# Designing a minibinder for a split barrel stress protein

How do you grip a surface that asks for two kinds of chemistry at once? Our target, a Bacteroidota protein containing a general stress FMN-binding split barrel domain, presents a strand edge whose backbone needs hydrogen-bond partners, beside aromatic side chains that favor nonpolar company.

Here is the target: MGQAQSPHKDLNGQEAIETIKKLTEKAGVCFFVTNIGKNAHSIPMSLQEVDEEGTLWFISSSESTHNENLAKDNTAQLYFLNNSSYEYVFIQGKAEVSKDRALIEKYYSHFADAWFDGKDDPRITVIGVKPDDGYYYETKDNKVFAMAKMVFAAVTGAKTEDGGVEGGLNV

And here is our 80-residue starting binder: SEERKEDLADLAEQLSSNMLKFALGLDPDDFDVEVSAKEVKDKNGKTQYRVSVKFDSDRMTHEADYLFNEDGELVAIGPV

The two are predicted to dock like this:
Amino acid sequence: MGQAQSPHKDLNGQEAIETIKKLTEKAGVCFFVTNIGKNAHSIPMSLQEVDEEGTLWFISSSESTHNENLAKDNTAQLYFLNNSSYEYVFIQGKAEVSKDRALIEKYYSHFADAWFDGKDDPRITVIGVKPDDGYYYETKDNKVFAMAKMVFAAVTGAKTEDGGVEGGLNV
Amino acid sequence: SEERKEDLADLAEQLSSNMLKFALGLDPDDFDVEVSAKEVKDKNGKTQYRVSVKFDSDRMTHEADYLFNEDGELVAIGPV
């Protein structure tokens, strides 16, 4: 992880949320990683929304391994990429898994019909990830990029003093 | 058809292998791979192909389900 040239302090707060929202919603799908620091489990998951508070919302299944993992350790790592535009976002945060009907009604779409028997399917869960740390990486003019300065703690499921992203998917 | 299932299974494995390599920075050759494909029907009765791919190692497991329409186009990635 290199120090980006852009002023990272200016991207915190609402501006940082708007930037993350733009980049992650453009990518649309992430690798959602759970069980950090053990036998990590990675799956693709479709982002439904980044809300005004910066929470990233997903639809999922109570029968999934990642739902089980989050019940034991709610740390999640999200890797968003768009290889055609060379935009990359890494986020580590805390996930909450919910069967709240209002959230399910809000985020269920016809695309979820591929996996569920409609919005009343008892397996449906909603996952909200509240970001703790992140960085993003953009390129312009076919090279040169800026990286956000939000240096991430190591991915062990616990806070560390090291900063930066160290062996987030160490296999 | 069986030929279409084999072609889509190969494609799905390659997509997952590329995701491991380029997005996560992992070597797909370090994983055990399981792939299965089956024909299913969408809610309108049209044929779809569901391909499940699992890359497994002692340090990490990566899974994906791919749903292809009858023309072989990817329409969904899971699990959810």

Structures and outcomes alike are computed, with nothing measured in the lab. Every substitution is in the binder, and each round is compared with the parent, the best design so far.

## F22A, A23I and V80S

In the binder's first helix, F22 makes no lasting contact, while A23 rests against the target's F31 and L81. Terminal V80 touches the target's W115 and F116.

The trio is predicted to boost binding and becomes the parent. I23 additionally reaches the target's Y79, A22 grazes its L81 and Y88, and S80 lets go. Isoleucine plausibly fills this nonpolar patch better than alanine, though we cannot separate the three contributions.

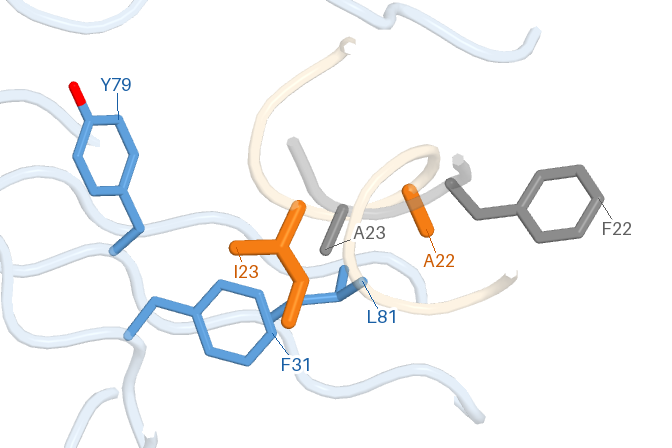
A23I and F22A beside the target's F31, Y79 and L81, with old side chains gray, new ones orange and target residues blue. Each close-up shows one of several predicted models, with close polar atoms joined by dashes; some don't hold up in repeat predictions, and the text doesn't count them.

## M60L

M60, on the binder's third strand, lies against the target's A40 and makes a backbone hydrogen bond to its N39.

Leucine comes out ahead in the prediction, so we keep it. It preserves both contacts and adds the target's S42, while binder P79 gains the target's M45. This substitution stands alone and earns the credit, perhaps because a compact, less flexible side chain seats better here.

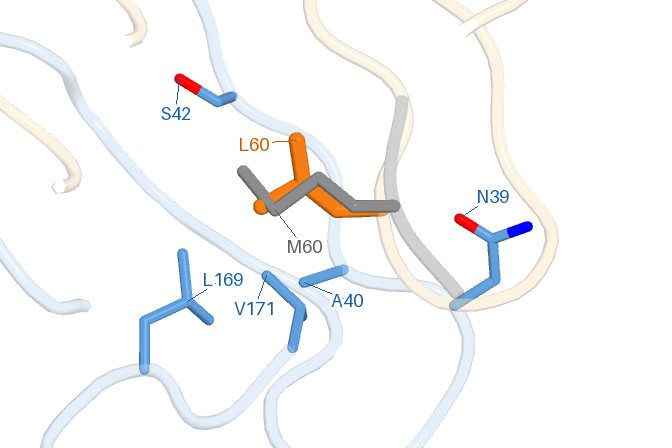
M60L with the target's N39, A40 and S42.

## I23L, E63L and I77A

Binder I23 contacts the target's F31, Y79 and L81. On the third strand, E63 hydrogen-bonds to the target's H41 and pairs backbones with its S42. On the fourth, I77 touches the target's P44.

The predicted effect is strongly negative, and the parent stays. No reliable complex emerges to inspect. Leucine cannot supply glutamate's side-chain hydrogen bond and alanine offers less packing surface, so several causes are plausible.

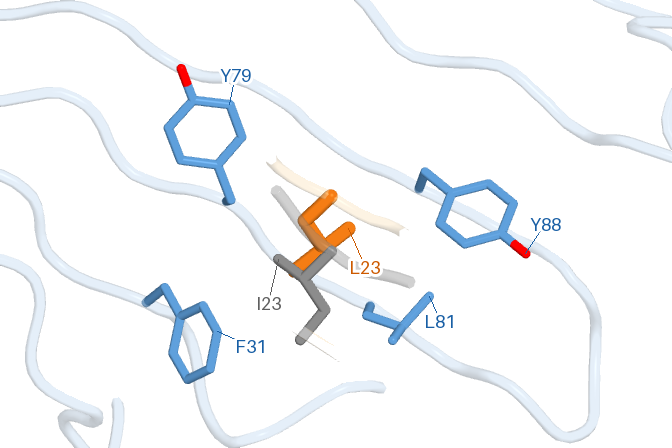
I23L among the target's F31, Y79, L81 and Y88.

## I23L, R50K and H62V

Alongside I23 on its nonpolar patch, we change R50, which leans from the second strand onto the target's W115. Third-strand H62 packs against the target's F31 and S42, hydrogen-bonding to both the side chain and backbone of that serine.

This design falls far behind in the prediction, with no trustworthy placement, and is dropped. Valine cannot reproduce histidine's hydrogen bonds, which may matter, but either companion could contribute.

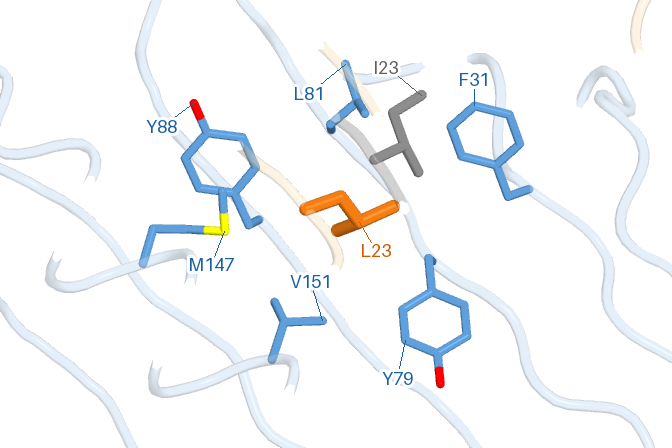
I23L with the target's F31, Y79, L81 and Y88.

## K43R and H62T

Binder K43 sits in a loop against the target's D113. H62 again starts out bridging the target's F31 and S42.

The pair is predicted to diminish binding sharply, and we discard it. The binder's position is uncertain. Since arginine preserves lysine's charge, suspicion leans toward threonine, which is polar but lacks histidine's reach and ring.

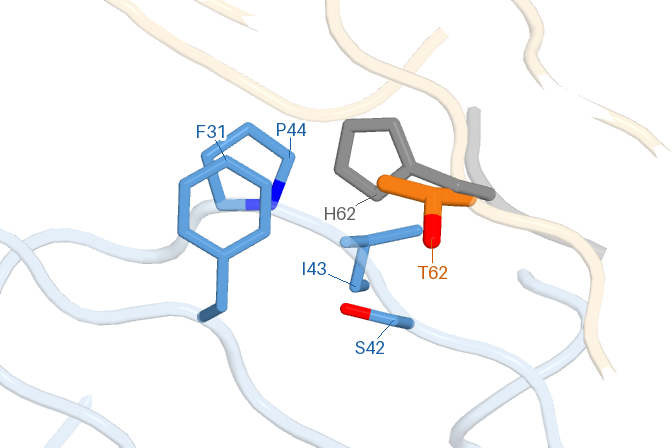
H62T beside the target's F31, S42, I43 and P44.

## L60R, T61G and E63W

All three positions lie on the binder's third strand. L60 touches the target's N39, A40 and S42; T61 makes backbone hydrogen bonds with those same residues; E63 engages the target's H41 and S42.

The prediction puts this variant far behind, leaving the parent unchanged. There is no dependable model of the contacts. Glycine may loosen the strand, while arginine and tryptophan may crowd it.

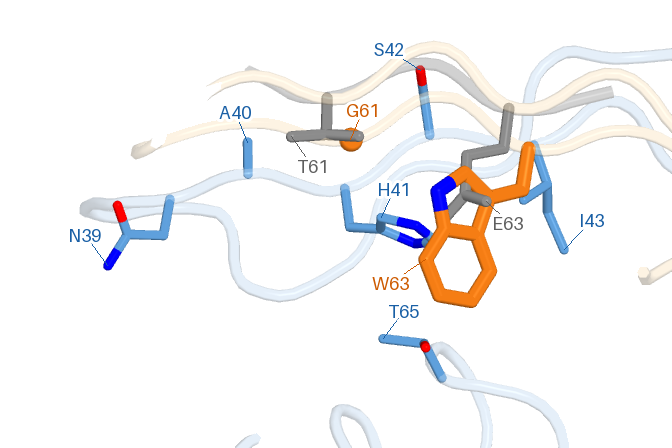
T61G and E63W along the target's N39 through I43.

## H62V and E63A

These binder neighbors both hydrogen-bond to the target's S42, with H62 also touching its F31 and E63 its H41.

The predicted effect is large and negative, so neither is kept. A63 maintains backbone pairing but loses the target's H41, and V62 only brushes its S42. Binder L24 also leaves the target's Y79. Backbone pairing apparently needs support from side chains.

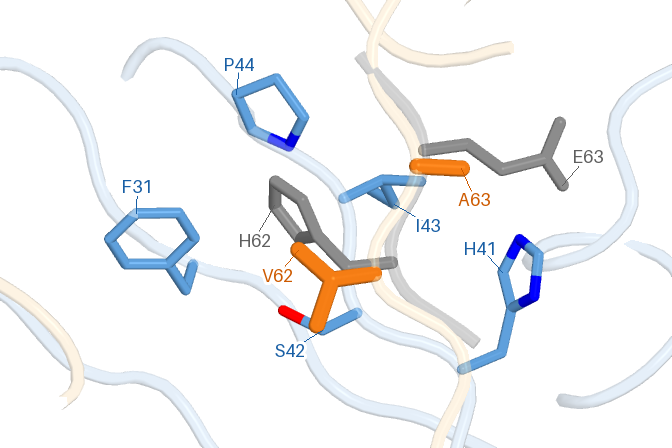
E63A and H62V facing the target's F31, H41 and S42.

## M19R and K21E

Back in the binder's helix, M19 rests on the target's F31, and K21 has no persistent partner.

Together they are predicted to boost binding, giving us a new parent. R19 still touches the target's F31, and E21 stays free. Binder I23 gains a backbone hydrogen bond to the target's Y88, while binder D58 loses one to its N39. Arginine can pair favorably with an aromatic ring, but these contacts do not settle which substitution helps.

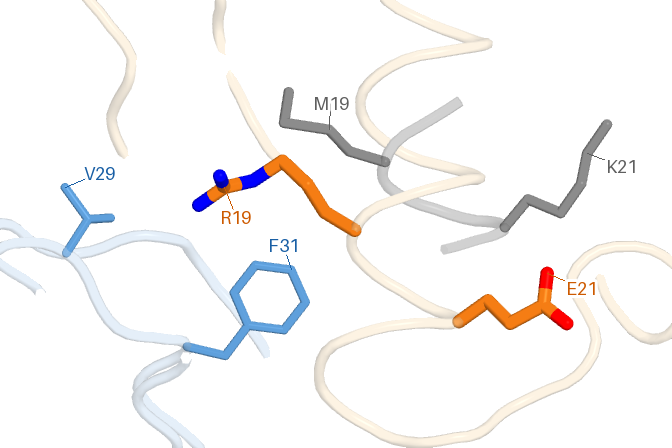
M19R and K21E, shown with the target's V29 and F31.

## R19W, S57Y and D65F

Binder R19 lies on the target's F31, loop residue S57 makes a backbone hydrogen bond to its N39, and third-strand D65 touches its W115.

The aromatic trio comes out behind in the prediction and is set aside. W19 spreads across the target's V29, C30 and F31, F65 keeps its partner, and Y57 disengages. Binder I23 loses the target's Y88, and L24 loses its Y79 and F152. The added bulk may shift the helix, trading away useful contacts.

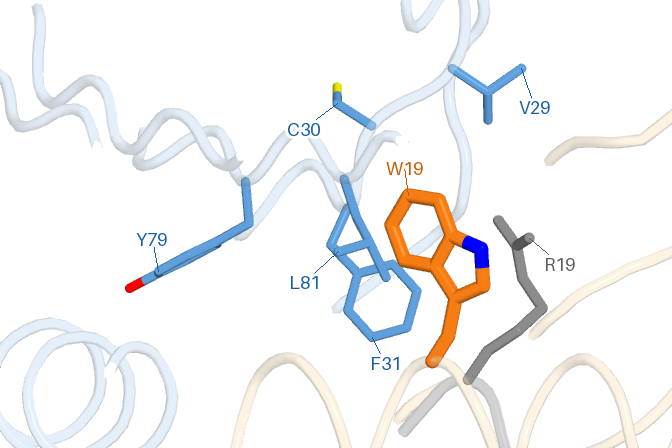
R19W against the target's V29, C30 and F31.

## L24F, E63D and A76P

The binder's helical L24 nestles against the target's F31, Y79 and F152. E63 engages the target's H41 and S42, and fourth-strand A76 touches its W115.

Here the predicted effect is heavily negative, and the parent stands. F24 gains the target's V33 and S42 but loses its F152, as does binder L60. D63 retains both hydrogen bonds, and P76 makes a backbone one to the target's W115. Phenylalanine may displace its neighbors, or proline may distort the strand; keeping the bond to the target's H41 is evidently insufficient.

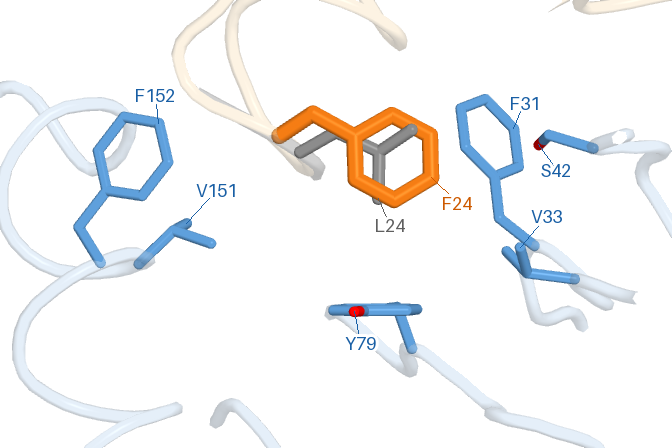
L24F among the target's F31, V33, S42, Y79 and F152.

## L20M and E63A

Binder L20, in the helix, only skims the target's F31, while E63 holds its H41 and S42.

These substitutions are predicted to diminish binding greatly and are not retained. M20 loses contact, and A63 keeps only its backbone pairing. The helix also lifts: R19 leaves the target's F31, and I23 leaves its Y79 and L81. Glutamate may help position the whole binder, although methionine could disturb the helix directly.

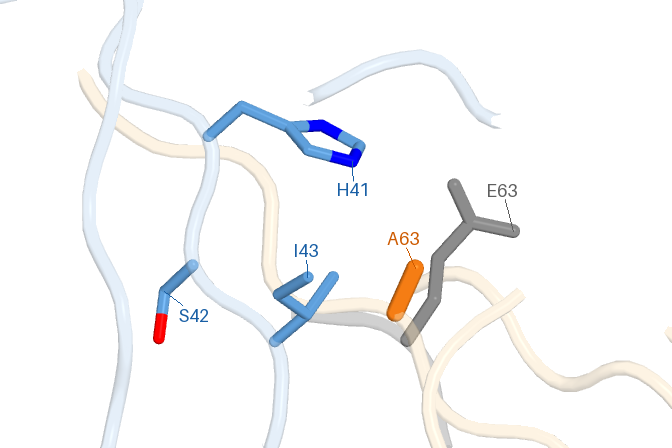
E63A beside the target's H41, S42 and I43.

## R50F, L60I and H62Q

Binder R50 contacts the target's W115, L60 packs against its A40, S42 and F152, and H62 spans its F31 and S42.

The design lands far behind in the prediction, without a credible docking, so we keep the parent. Glutamine can hydrogen-bond but lacks a ring, and isoleucine branches closer to the backbone than leucine. Either shape change, or the lost arginine, could be responsible.

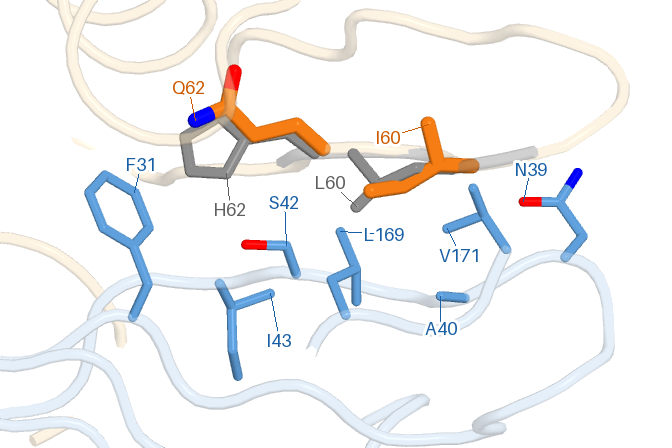
L60I and H62Q near the target's F31, N39, A40 and S42.

## A22R and R59N

Helical A22 now touches the target's F145. R59, in the loop before the binder's third strand, pairs backbones with the target's A40.

The predicted effect is negative, and we drop both. N59 preserves the pairing, but R22 abandons the target's F145 and merely grazes its L81. Binder I23 loses its bond to the target's Y88. A long, charged side chain may fit poorly at position 22.

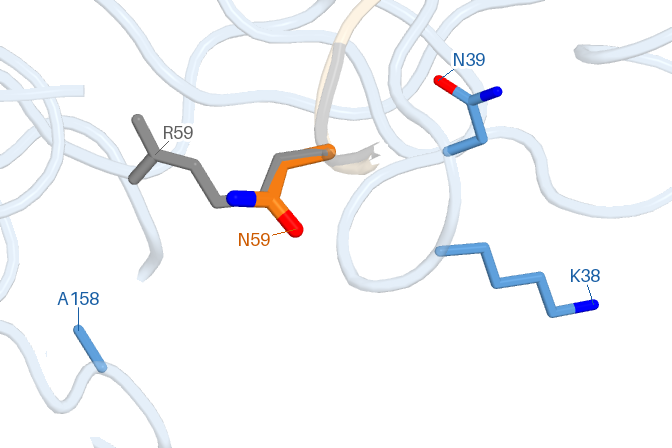
R59N with the target's K38, N39 and A158.

## L24F, R59M and H62K

Binder L24 contacts the target's F31, Y79 and F152, R59 pairs with its A40, and H62 engages its F31 and S42.

This combination is predicted to diminish binding severely and is discarded. No convincing arrangement appears. Flexible, charged lysine may be a poor stand-in for histidine's ring, though L24F also featured in an earlier large setback.

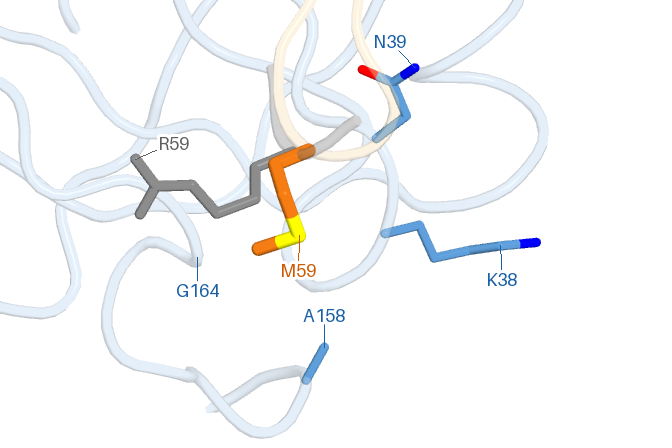
R59M near the target's K38, N39 and A158.

## G25M, T61N and G78Y

The binder's loop G25 lightly touches the target's A148 and K149, and fourth-strand G78 its P44 and W115. T61 hydrogen-bonds to the target's N39, A40 and S42.

The variant comes out far behind in the prediction, so the parent remains. Its placement is unresolved. Asparagine favors strands less than threonine, and the glycine sites may lack room for large side chains.

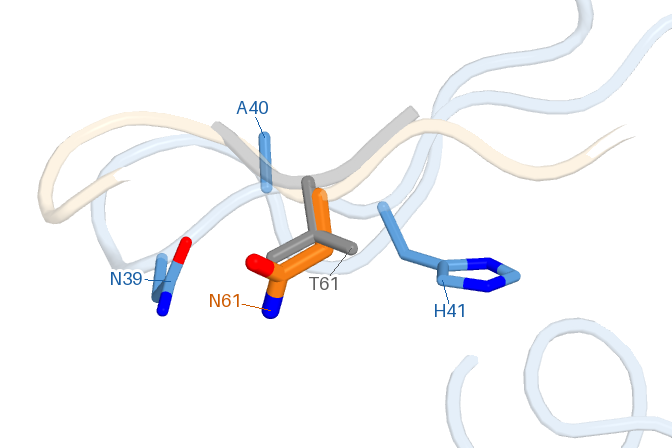
T61N alongside the target's N39, A40 and H41.

## What this target wants

The best design carries M19R, K21E, F22A, A23I, M60L and V80S. It comes out far ahead of the start in the prediction, with a confidently modelled interface.

Its sequence is: SEERKEDLADLAEQLSSNRLEAILGLDPDDFDVEVSAKEVKDKNGKTQYRVSVKFDSDRLTHEADYLFNEDGELVAIGPS

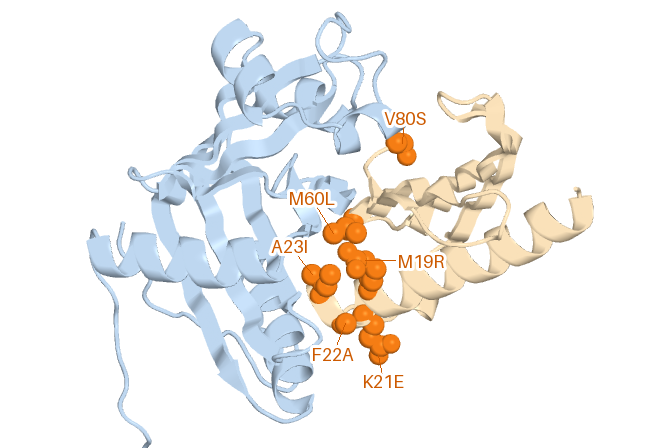
The final complex, with the target pale blue, the binder pale orange and the changed side chains as orange spheres.

The predictions favor a binder strand paired with the target's A40 and S42, carrying leucine at 60, threonine at 61, histidine at 62 and glutamate at 63. Every round that replaces one of the last three brings a large predicted loss, although none is changed alone.

On the binder's helix, they favor alanine at 22 and aliphatic side chains at 23 and 24, covering the target's F31, Y79, L81, F145 and F152, with arginine accommodated at 19. Around the edges, binder R50, D65 and A76 meet the target's W115, and K43 forms a salt bridge with its D113.

The predictions argue against stripping the strand's polar side chains or adding aromatic bulk simply to gain contacts. What they reward is a close-fitting helix beside an intact set of strand hydrogen bonds.